# Recognition of tRNA(Ile)-lysidine synthase by a nanobody

The nanobody covered a largely nonpolar patch of bacterial tRNA(Ile)-lysidine synthase, where strands, loops and helical segments brought aromatic and aliphatic side chains together with a few charged ones. All structures here were predicted, and every outcome reflects a computed assessment of the interface rather than a measurement.

Target sequence: MQFGRFRVAARLARCQGPASVAEPALARDRLPATLTVRSWRPGDRIRPLGLGGTKTLQDVFTDAKVPRALRAELPVVEAAGEIAWVAGVCVSERFAARPREPAVVLSARLARGDGDSAEG

Starting nanobody sequence: EVQLQASGGGLVQAGGSLRLSCAASRSISDALFMGWYRQAPGKQRELVASILSDGYTSYPDSVKGRFAISRDNAENTVYLQMNSLKPEDTAVYYCNTFRFGEGSFWGQGTQVTVSS

Computed backbone of the complex, before any changes:
Amino acid sequence: MQFGRFRVAARLARCQGPASVAEPALARDRLPATLTVRSWRPGDRIRPLGLGGTKTLQDVFTDAKVPRALRAELPVVEAAGEIAWVAGVCVSERFAARPREPAVVLSARLARGDGDSAEG
Amino acid sequence: EVQLQASGGGLVQAGGSLRLSCAASRSISDALFMGWYRQAPGKQRELVASILSDGYTSYPDSVKGRFAISRDNAENTVYLQMNSLKPEDTAVYYCNTFRFGEGSFWGQGTQVTVSS
């Protein structure tokens, strides 16, 4: 799926190891059939893995020192009205898979803008 | 884990030019964001140039047309070309990168002083 400058992808896997904000494993049986990808909005909240509470995305970005110019471009993945992943920044504990659980692994990468050759 | 080394600062007369360099200890080709910030005494750090991994650049109005950011992925170096310098450009200049999944990394500052 294309979102702005990003290509967002999902694959099925079993969760293999520690949680990653770059390629999170989300528990398959806690996800809805469809996920929404959007930009963050003021007032958005997430339950960060390992925190034991909620944070606004403004605080998440400030604490992670995300450049202000980048914030609106980052994909935010929403599951059933709740934020599951802020790409490269934060994973929701509500959806994070435990080891060996069947999972959907998400990734996001910048889409190539020109004729960059992938002859590999 | 990324080390950034900023250099190229110094004393220059108003109207002059200066080129800052920021060398990275790791490849910058996959860095999502590279930026130059400056901080004058008693002021907050402000962004003066940014470049994304796809080549998109951005500048605030105060330096637009005078400053140009570029990257050299082969040399793992980001540059800031500063032209038509003014005394109000006097500040410590810092380079910064944001790496997807790793967070933000800052270089040591380099002093730029523009004499009137």
């Amino acid at each position: 799926m294309q979102f702005g400058r990003f290509r967002v992808a999902a694959r099925l896997a079993r969760c293999q190891g520690p949680a990653s904000v770059a390629e999170p494993a989300l528990a398959r049986d806690r996800l809805p059939a469809t996920l929404t990808v959007r930009s963050w909005r003021p007032g958005d909240r997430i339950r960060p893995l390992g925190l034991g509470g909620t944070k606004t995305l403004q605080d998440v970005f400030t604490d992670a020192k995300v450049p202000r110019a980048l914030r609106a471009e980052l994909p935010v993945v929403e599951a059933a009205g709740e934020i599951a992943w802020v790409a490269g920044v934060c994973v929701s504990e509500r959806f994070a898979a435990r080891p060996r659980e069947p999972a959907v692994v998400l990734s996001a990468r910048l889409a190539r803008g020109d004729g960059d050759s992938a002859e590999g | 884990e990324v080390q950034l080394q900023a250099s190229g600062g110094g004393l220059v007369q108003a109207g002059g030019s200066l080129r800052l360099s920021c060398a990275a200890s790791r490849s910058i080709s996959d860095a999502l964001f590279m930026g130059w910030y400056r901080q004058a005494p008693g002021k907050q750090r402000e962004l003066v140039a940014s470049i994304l991994s796809d080549g998109y650049t951005s500048y605030p109005d105060s330096v637009k047309g005078r400053f140009a950011i570029s990257r050299d992925n082969a040399e793992n170096t980001v540059y800031l070309q500063m032209n038509s310098l003014k005394p109000e450009d006097t500040a410590v200049y810092y380079c910064n990168t944001f790496r997807f999944g790793e967070g933000s990394f800052w270089g040591q500052g380099t002093q730029v002083t523009v004499s009137s």

In the starting model, all three complementarity-determining regions (CDRs) of the binder reached the target. Each round edited the best design so far, called the baseline, and was compared with it.

## Round 1: Y56K

With Y56K in CDR2, the complex was predicted to be far tighter than with the starting design. Tyrosine had rested against target R5, whereas lysine found no lasting partner. Binder S53 gained contact with target L110, binder D54 traded its salt bridge with R5 for packing, and binder S104 eased away from target K65. The benefit may therefore have been indirect. Y56K entered the baseline.

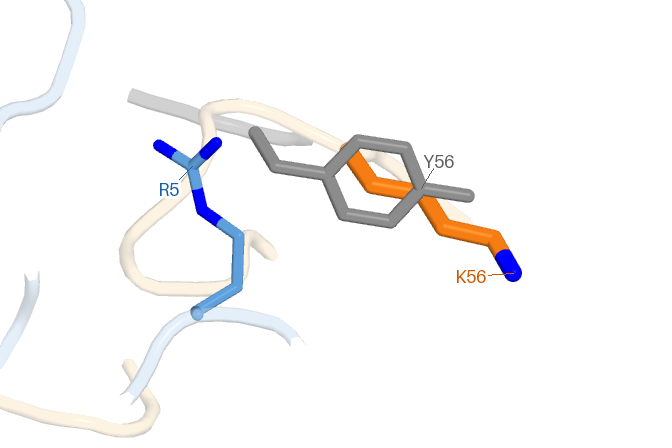
Y56K beside target R5, with the old side chain in gray, the new one in orange and the target in blue. Dashes in these pictures mark polar contacts in a single prediction; the discussion ignores those that don't recur across predictions.

## Round 2: F100H

The binder with F100H in CDR3 was predicted to underperform the baseline by a wide margin. Phenylalanine had nestled among target F6, A22, W85, A87, G88 and A108. The histidine variant could not be placed reliably, perhaps because a smaller, more polar ring suited this nonpolar pocket poorly. F100 stayed.

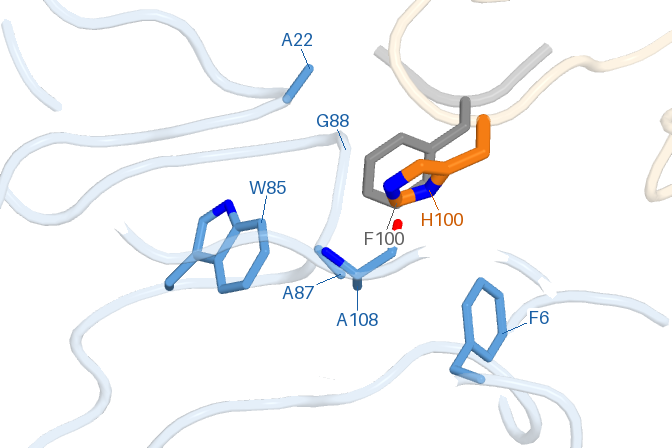
F100H among target F6, A22, W85 and A108.

## Round 3: F33K

Against the baseline, F33K in CDR1 gave far worse computed binding. The original ring had lain against target P67, a common pairing of aromatic and proline faces. Lysine offered a flexible, charged chain instead, and its contacts were uncertain. The edit was dropped.

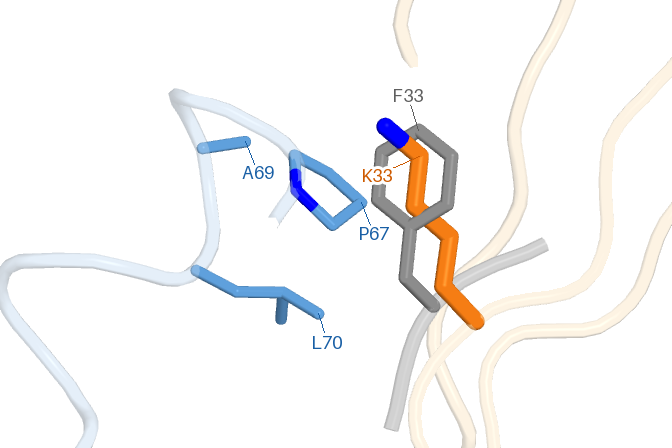
F33K near target P67, A69 and L70.

## Round 4: F100L

Consider F100L, which greatly worsened predicted binding and was discarded. Leucine kept the position nonpolar, yet no dependable arrangement emerged. The pocket around target F6 and W85 apparently required the size or flatness of phenylalanine as well as its hydrophobicity.

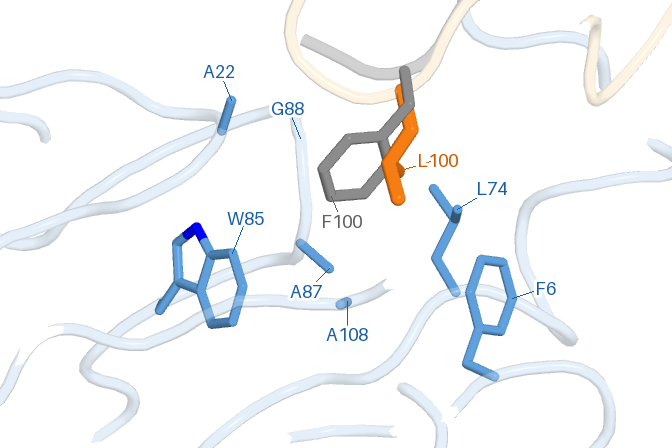
F100L among target F6, A22, L74, W85 and A108.

## Round 5: L52F

Carrying L52F in CDR2, the binder fell far below the baseline in modelled binding. Leucine had only grazed target A69 and E73, and the variant's placement was unresolved. Those light contacts did not explain so large a loss. L52 was retained.

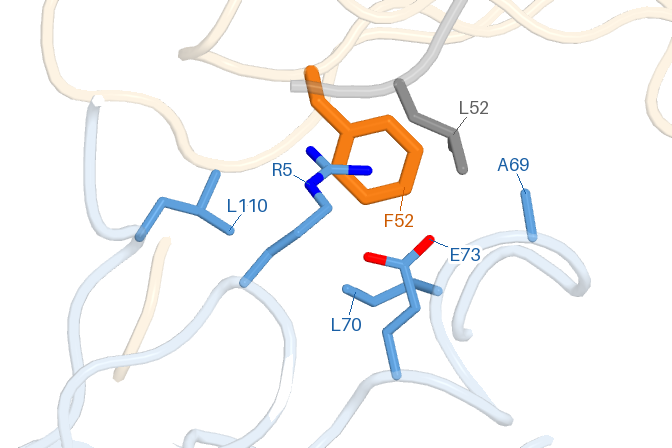
L52F near target R5, A69, L70 and E73.

## Round 6: F33I

The complex bearing F33I was expected to be far looser than the baseline. Isoleucine added no charge, but it too left the binding geometry in doubt. This suggested that target P67 was best met by a flat ring, and F33 remained.

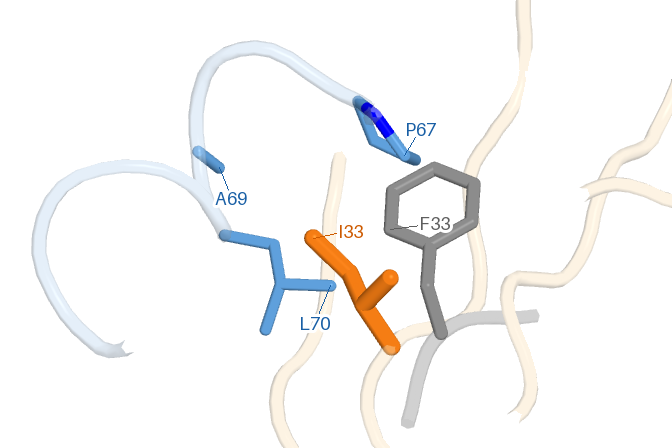
F33I beside target P67, A69 and L70.

## Round 7: S29D and F33V

The binder with S29D and F33V, both in CDR1, trailed the baseline badly in predicted binding. Binder S29 had made no persistent contact, while F33 had covered target P67. The variant yielded no trustworthy complex. Losing the ring was a plausible cause, although the added charge could also have mattered. Neither edit was kept.

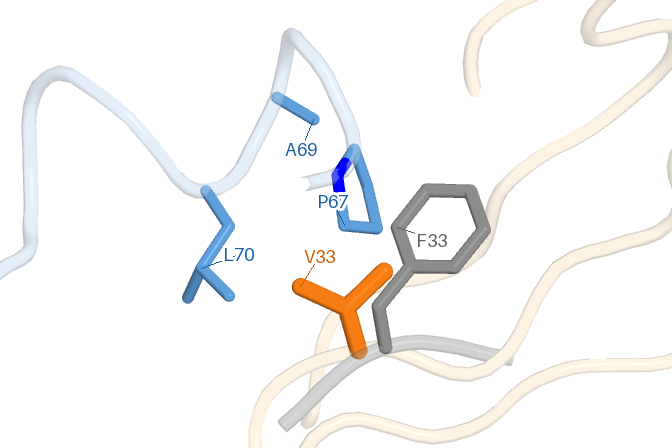
F33V beside target P67, A69 and L70.

## Round 8: F100H and S104W

Compared with the baseline, F100H with S104W gave far worse computed binding. Binder F100 had filled its pocket and S104, also in CDR3, had brushed target K65; neither replacement could be located with confidence. F100H had already been damaging alone, so the round showed only that tryptophan did not rescue it. Both edits were set aside.

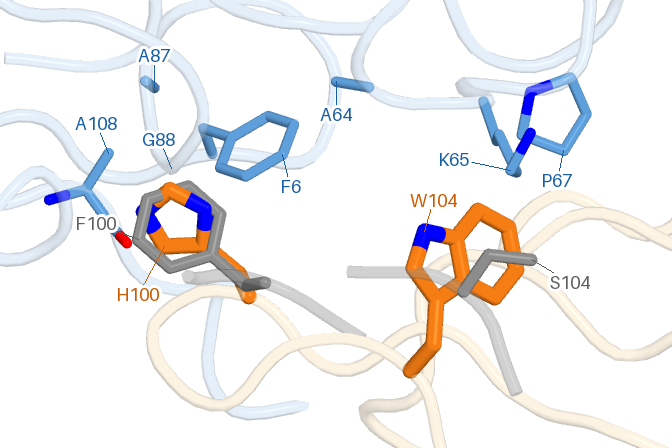
F100H and S104W with target F6, K65, P67, G88 and A108.

## Round 9: L52E

Next came L52E, which sharply weakened predicted binding. Where leucine had skimmed target A69 and E73, glutamate formed a salt bridge with target R5 and touched L70, but lay close to the negative E73. Binder F33 also reached target L70, and binder S53 exchanged packing on target L110 for a hydrogen bond to R5. Repulsion and the cost of stripping water from a carboxylate may have outweighed the new contacts. The baseline stood.

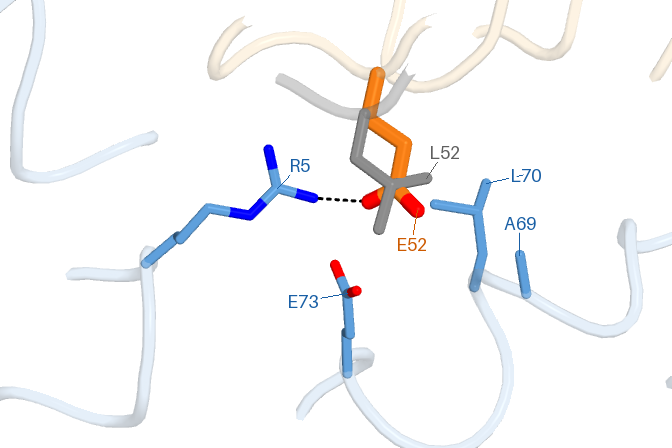
L52E among target R5, A69, L70 and E73.

## Round 10: F100N

Carrying F100N, the binder was predicted to hold the target far less well than the baseline. No reliable fit was found, probably because a small polar amide could not replace a ring against target F6, W85 and their neighbors. The edit was rejected.

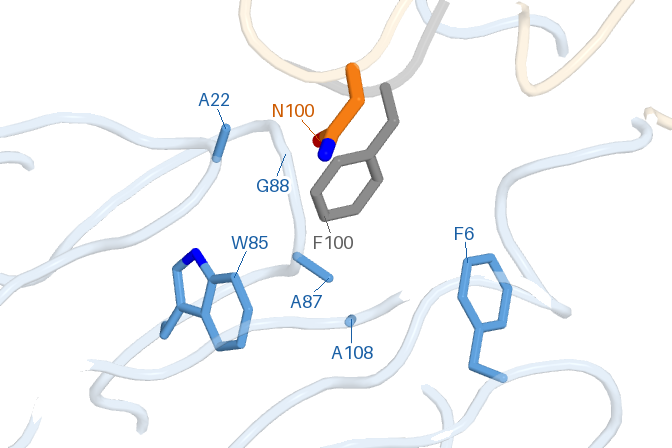
F100N among target F6, A22, W85 and A108.

## Round 11: G101F

With G101F in CDR3, the modelled complex was far looser than the baseline. Glycine had made a backbone-to-backbone hydrogen bond with target G88, while the variant's contacts were indeterminate. A bulky side chain may have blocked that close approach or restricted the loop's shape. Glycine stayed.

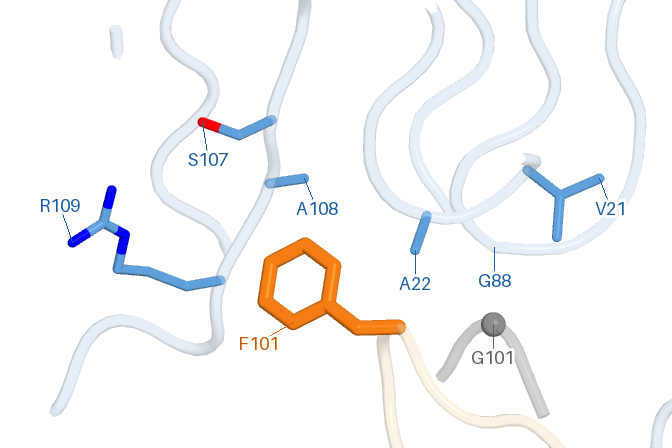
G101F near target V21, A22, G88 and A108.

## Round 12: L32F

The binder with L32F in CDR1 greatly underperformed the baseline in the prediction. Leucine had fitted among target F6, L70 and L110, but phenylalanine gave no well-defined docking. The site, though nonpolar, may have lacked room for a rigid ring. L32 was kept.

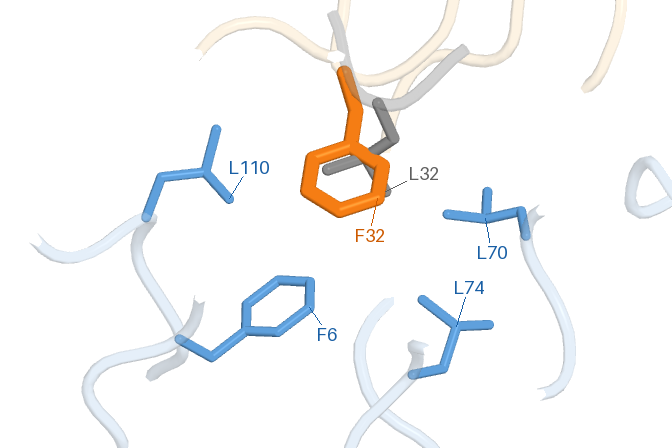
L32F among target F6, L70, L74 and L110.

## Round 13: F98Y

Relative to the baseline, F98Y in CDR3 gave better computed binding. Tyrosine preserved the ring's packing against target V66, P67 and L70, and binder S104 gained a hydrogen bond to the backbone of target K65. The new hydroxyl had no evident bonding partner on the target, so a subtle adjustment of the loop may have been responsible. F98Y joined the baseline.

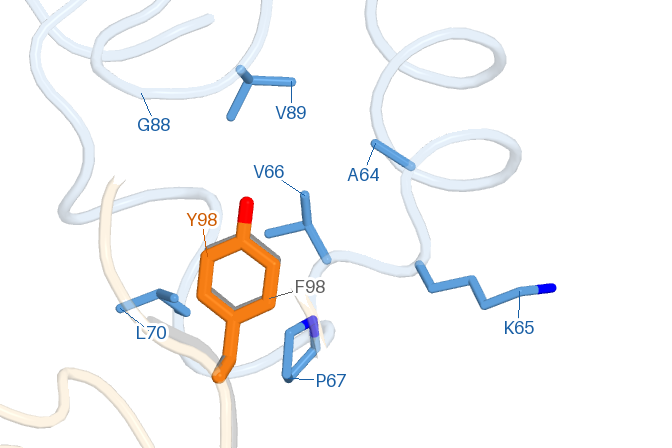
F98Y beside target K65, V66, P67 and L70.

## Round 14: S53F

Consider S53F in CDR2, which improved predicted binding. Serine had touched target L110; phenylalanine kept that contact and extended to target R5, F6, L70 and E73. Binder L52 settled against target A69, although binder S104 lost its hydrogen bond. The broader packing probably more than compensated, and S53F was carried forward.

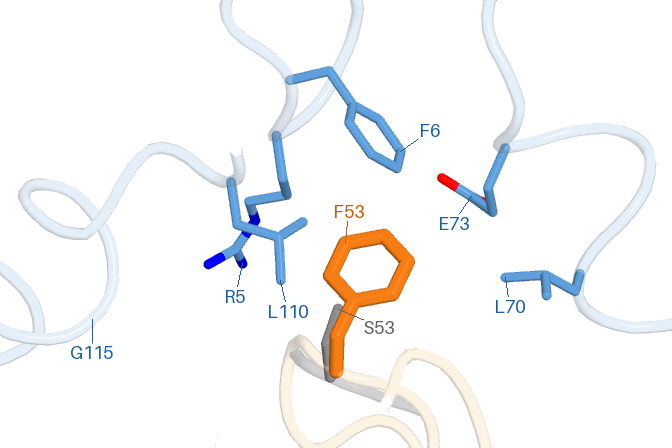
S53F among target R5, F6, L70, E73 and L110.

## Round 15: L52I and S104L

Carrying L52I and S104L, the binder was predicted to outperform the baseline. Binder position 52 shifted its contact from target A69 to L70, and L104 lay against target K65, which serine had scarcely reached. Both changes plausibly improved nonpolar packing, since lysine has a long hydrocarbon stem. Neither was tested alone, so the credit could not be divided. Both were adopted.

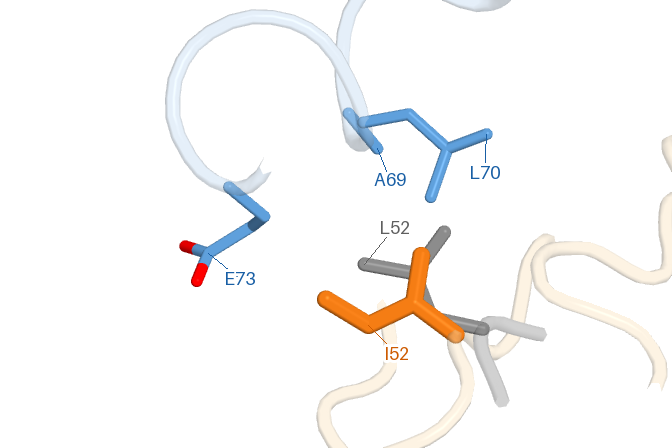
L52I near target A69, L70 and E73.

## Round 16: F100I

The complex bearing F100I was expected to be far looser than the baseline. Isoleucine still met target A87 and G88 but lost F6, A22, W85 and A108, while binder D54 gained contact with target R5. The shorter, branched chain seemed to leave much of the pocket unfilled. F100 remained.

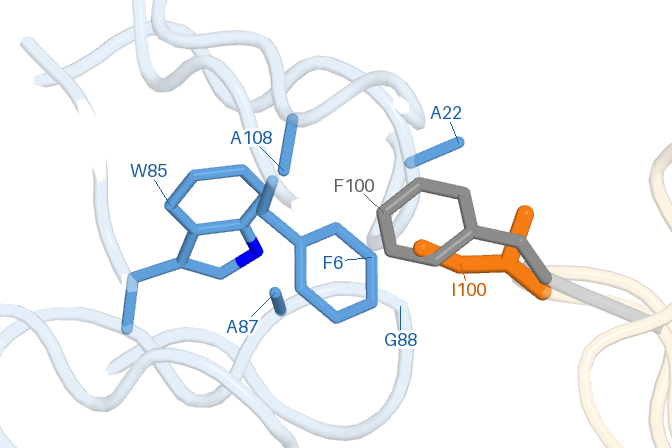
F100I with target F6, A22, W85, A87, G88 and A108.

## Round 17: F53S

The binder with the reversion F53S underperformed the baseline in predicted binding. Serine kept contact with target L110 and hydrogen-bonded to R5, but gave up target F6, L70 and E73. The binder shifted, and its D54 moved against target R5 and away from the like charge of E73. These gains apparently did not repay the lost ring, so F53 stayed.

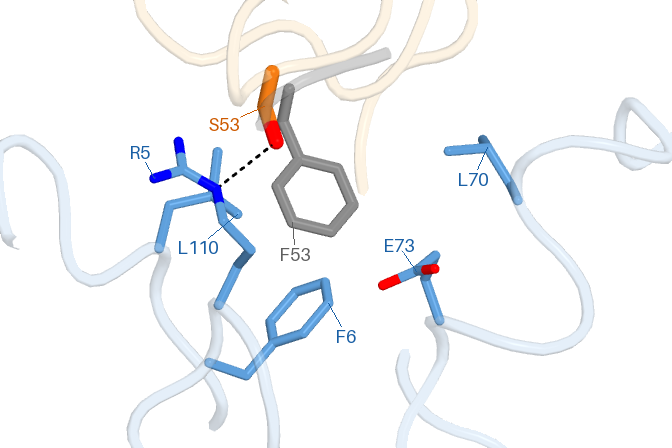
F53S among target R5, F6, L70, E73 and L110.

## The resulting design

The best design combined L52I, S53F, Y56K, F98Y and S104L. It was predicted to bind far better than the starting nanobody, with a confidently modelled interface.

Final sequence: EVQLQASGGGLVQAGGSLRLSCAASRSISDALFMGWYRQAPGKQRELVASIIFDGKTSYPDSVKGRFAISRDNAENTVYLQMNSLKPEDTAVYYCNTYRFGEGLFWGQGTQVTVSS

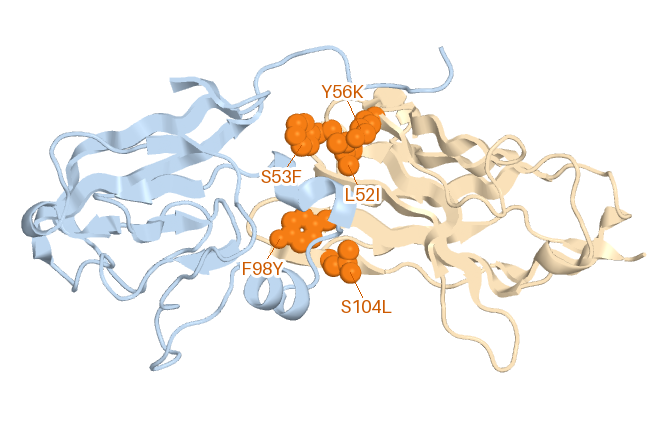
The final complex, with the target in pale blue, the binder in pale orange and the side chains that differ from the start as orange spheres.

## What this target wants from a binder

The predictions favored nonpolar side chains of particular shapes. Binder position 100 needed phenylalanine in the pocket around target F6 and W85, and position 33 needed it against target P67; every polar or aliphatic replacement tried fared far worse. Binder F53 and Y98 extended the aromatic contact around target L70.

Elsewhere on the binder, the predictions favored leucine at 32, glycine at 101, lysine over tyrosine at 56, and I52 together with L104. They disfavored phenylalanine at 32, 52 and 101, and glutamate at 52 beside target E73, even with the salt bridge it gained.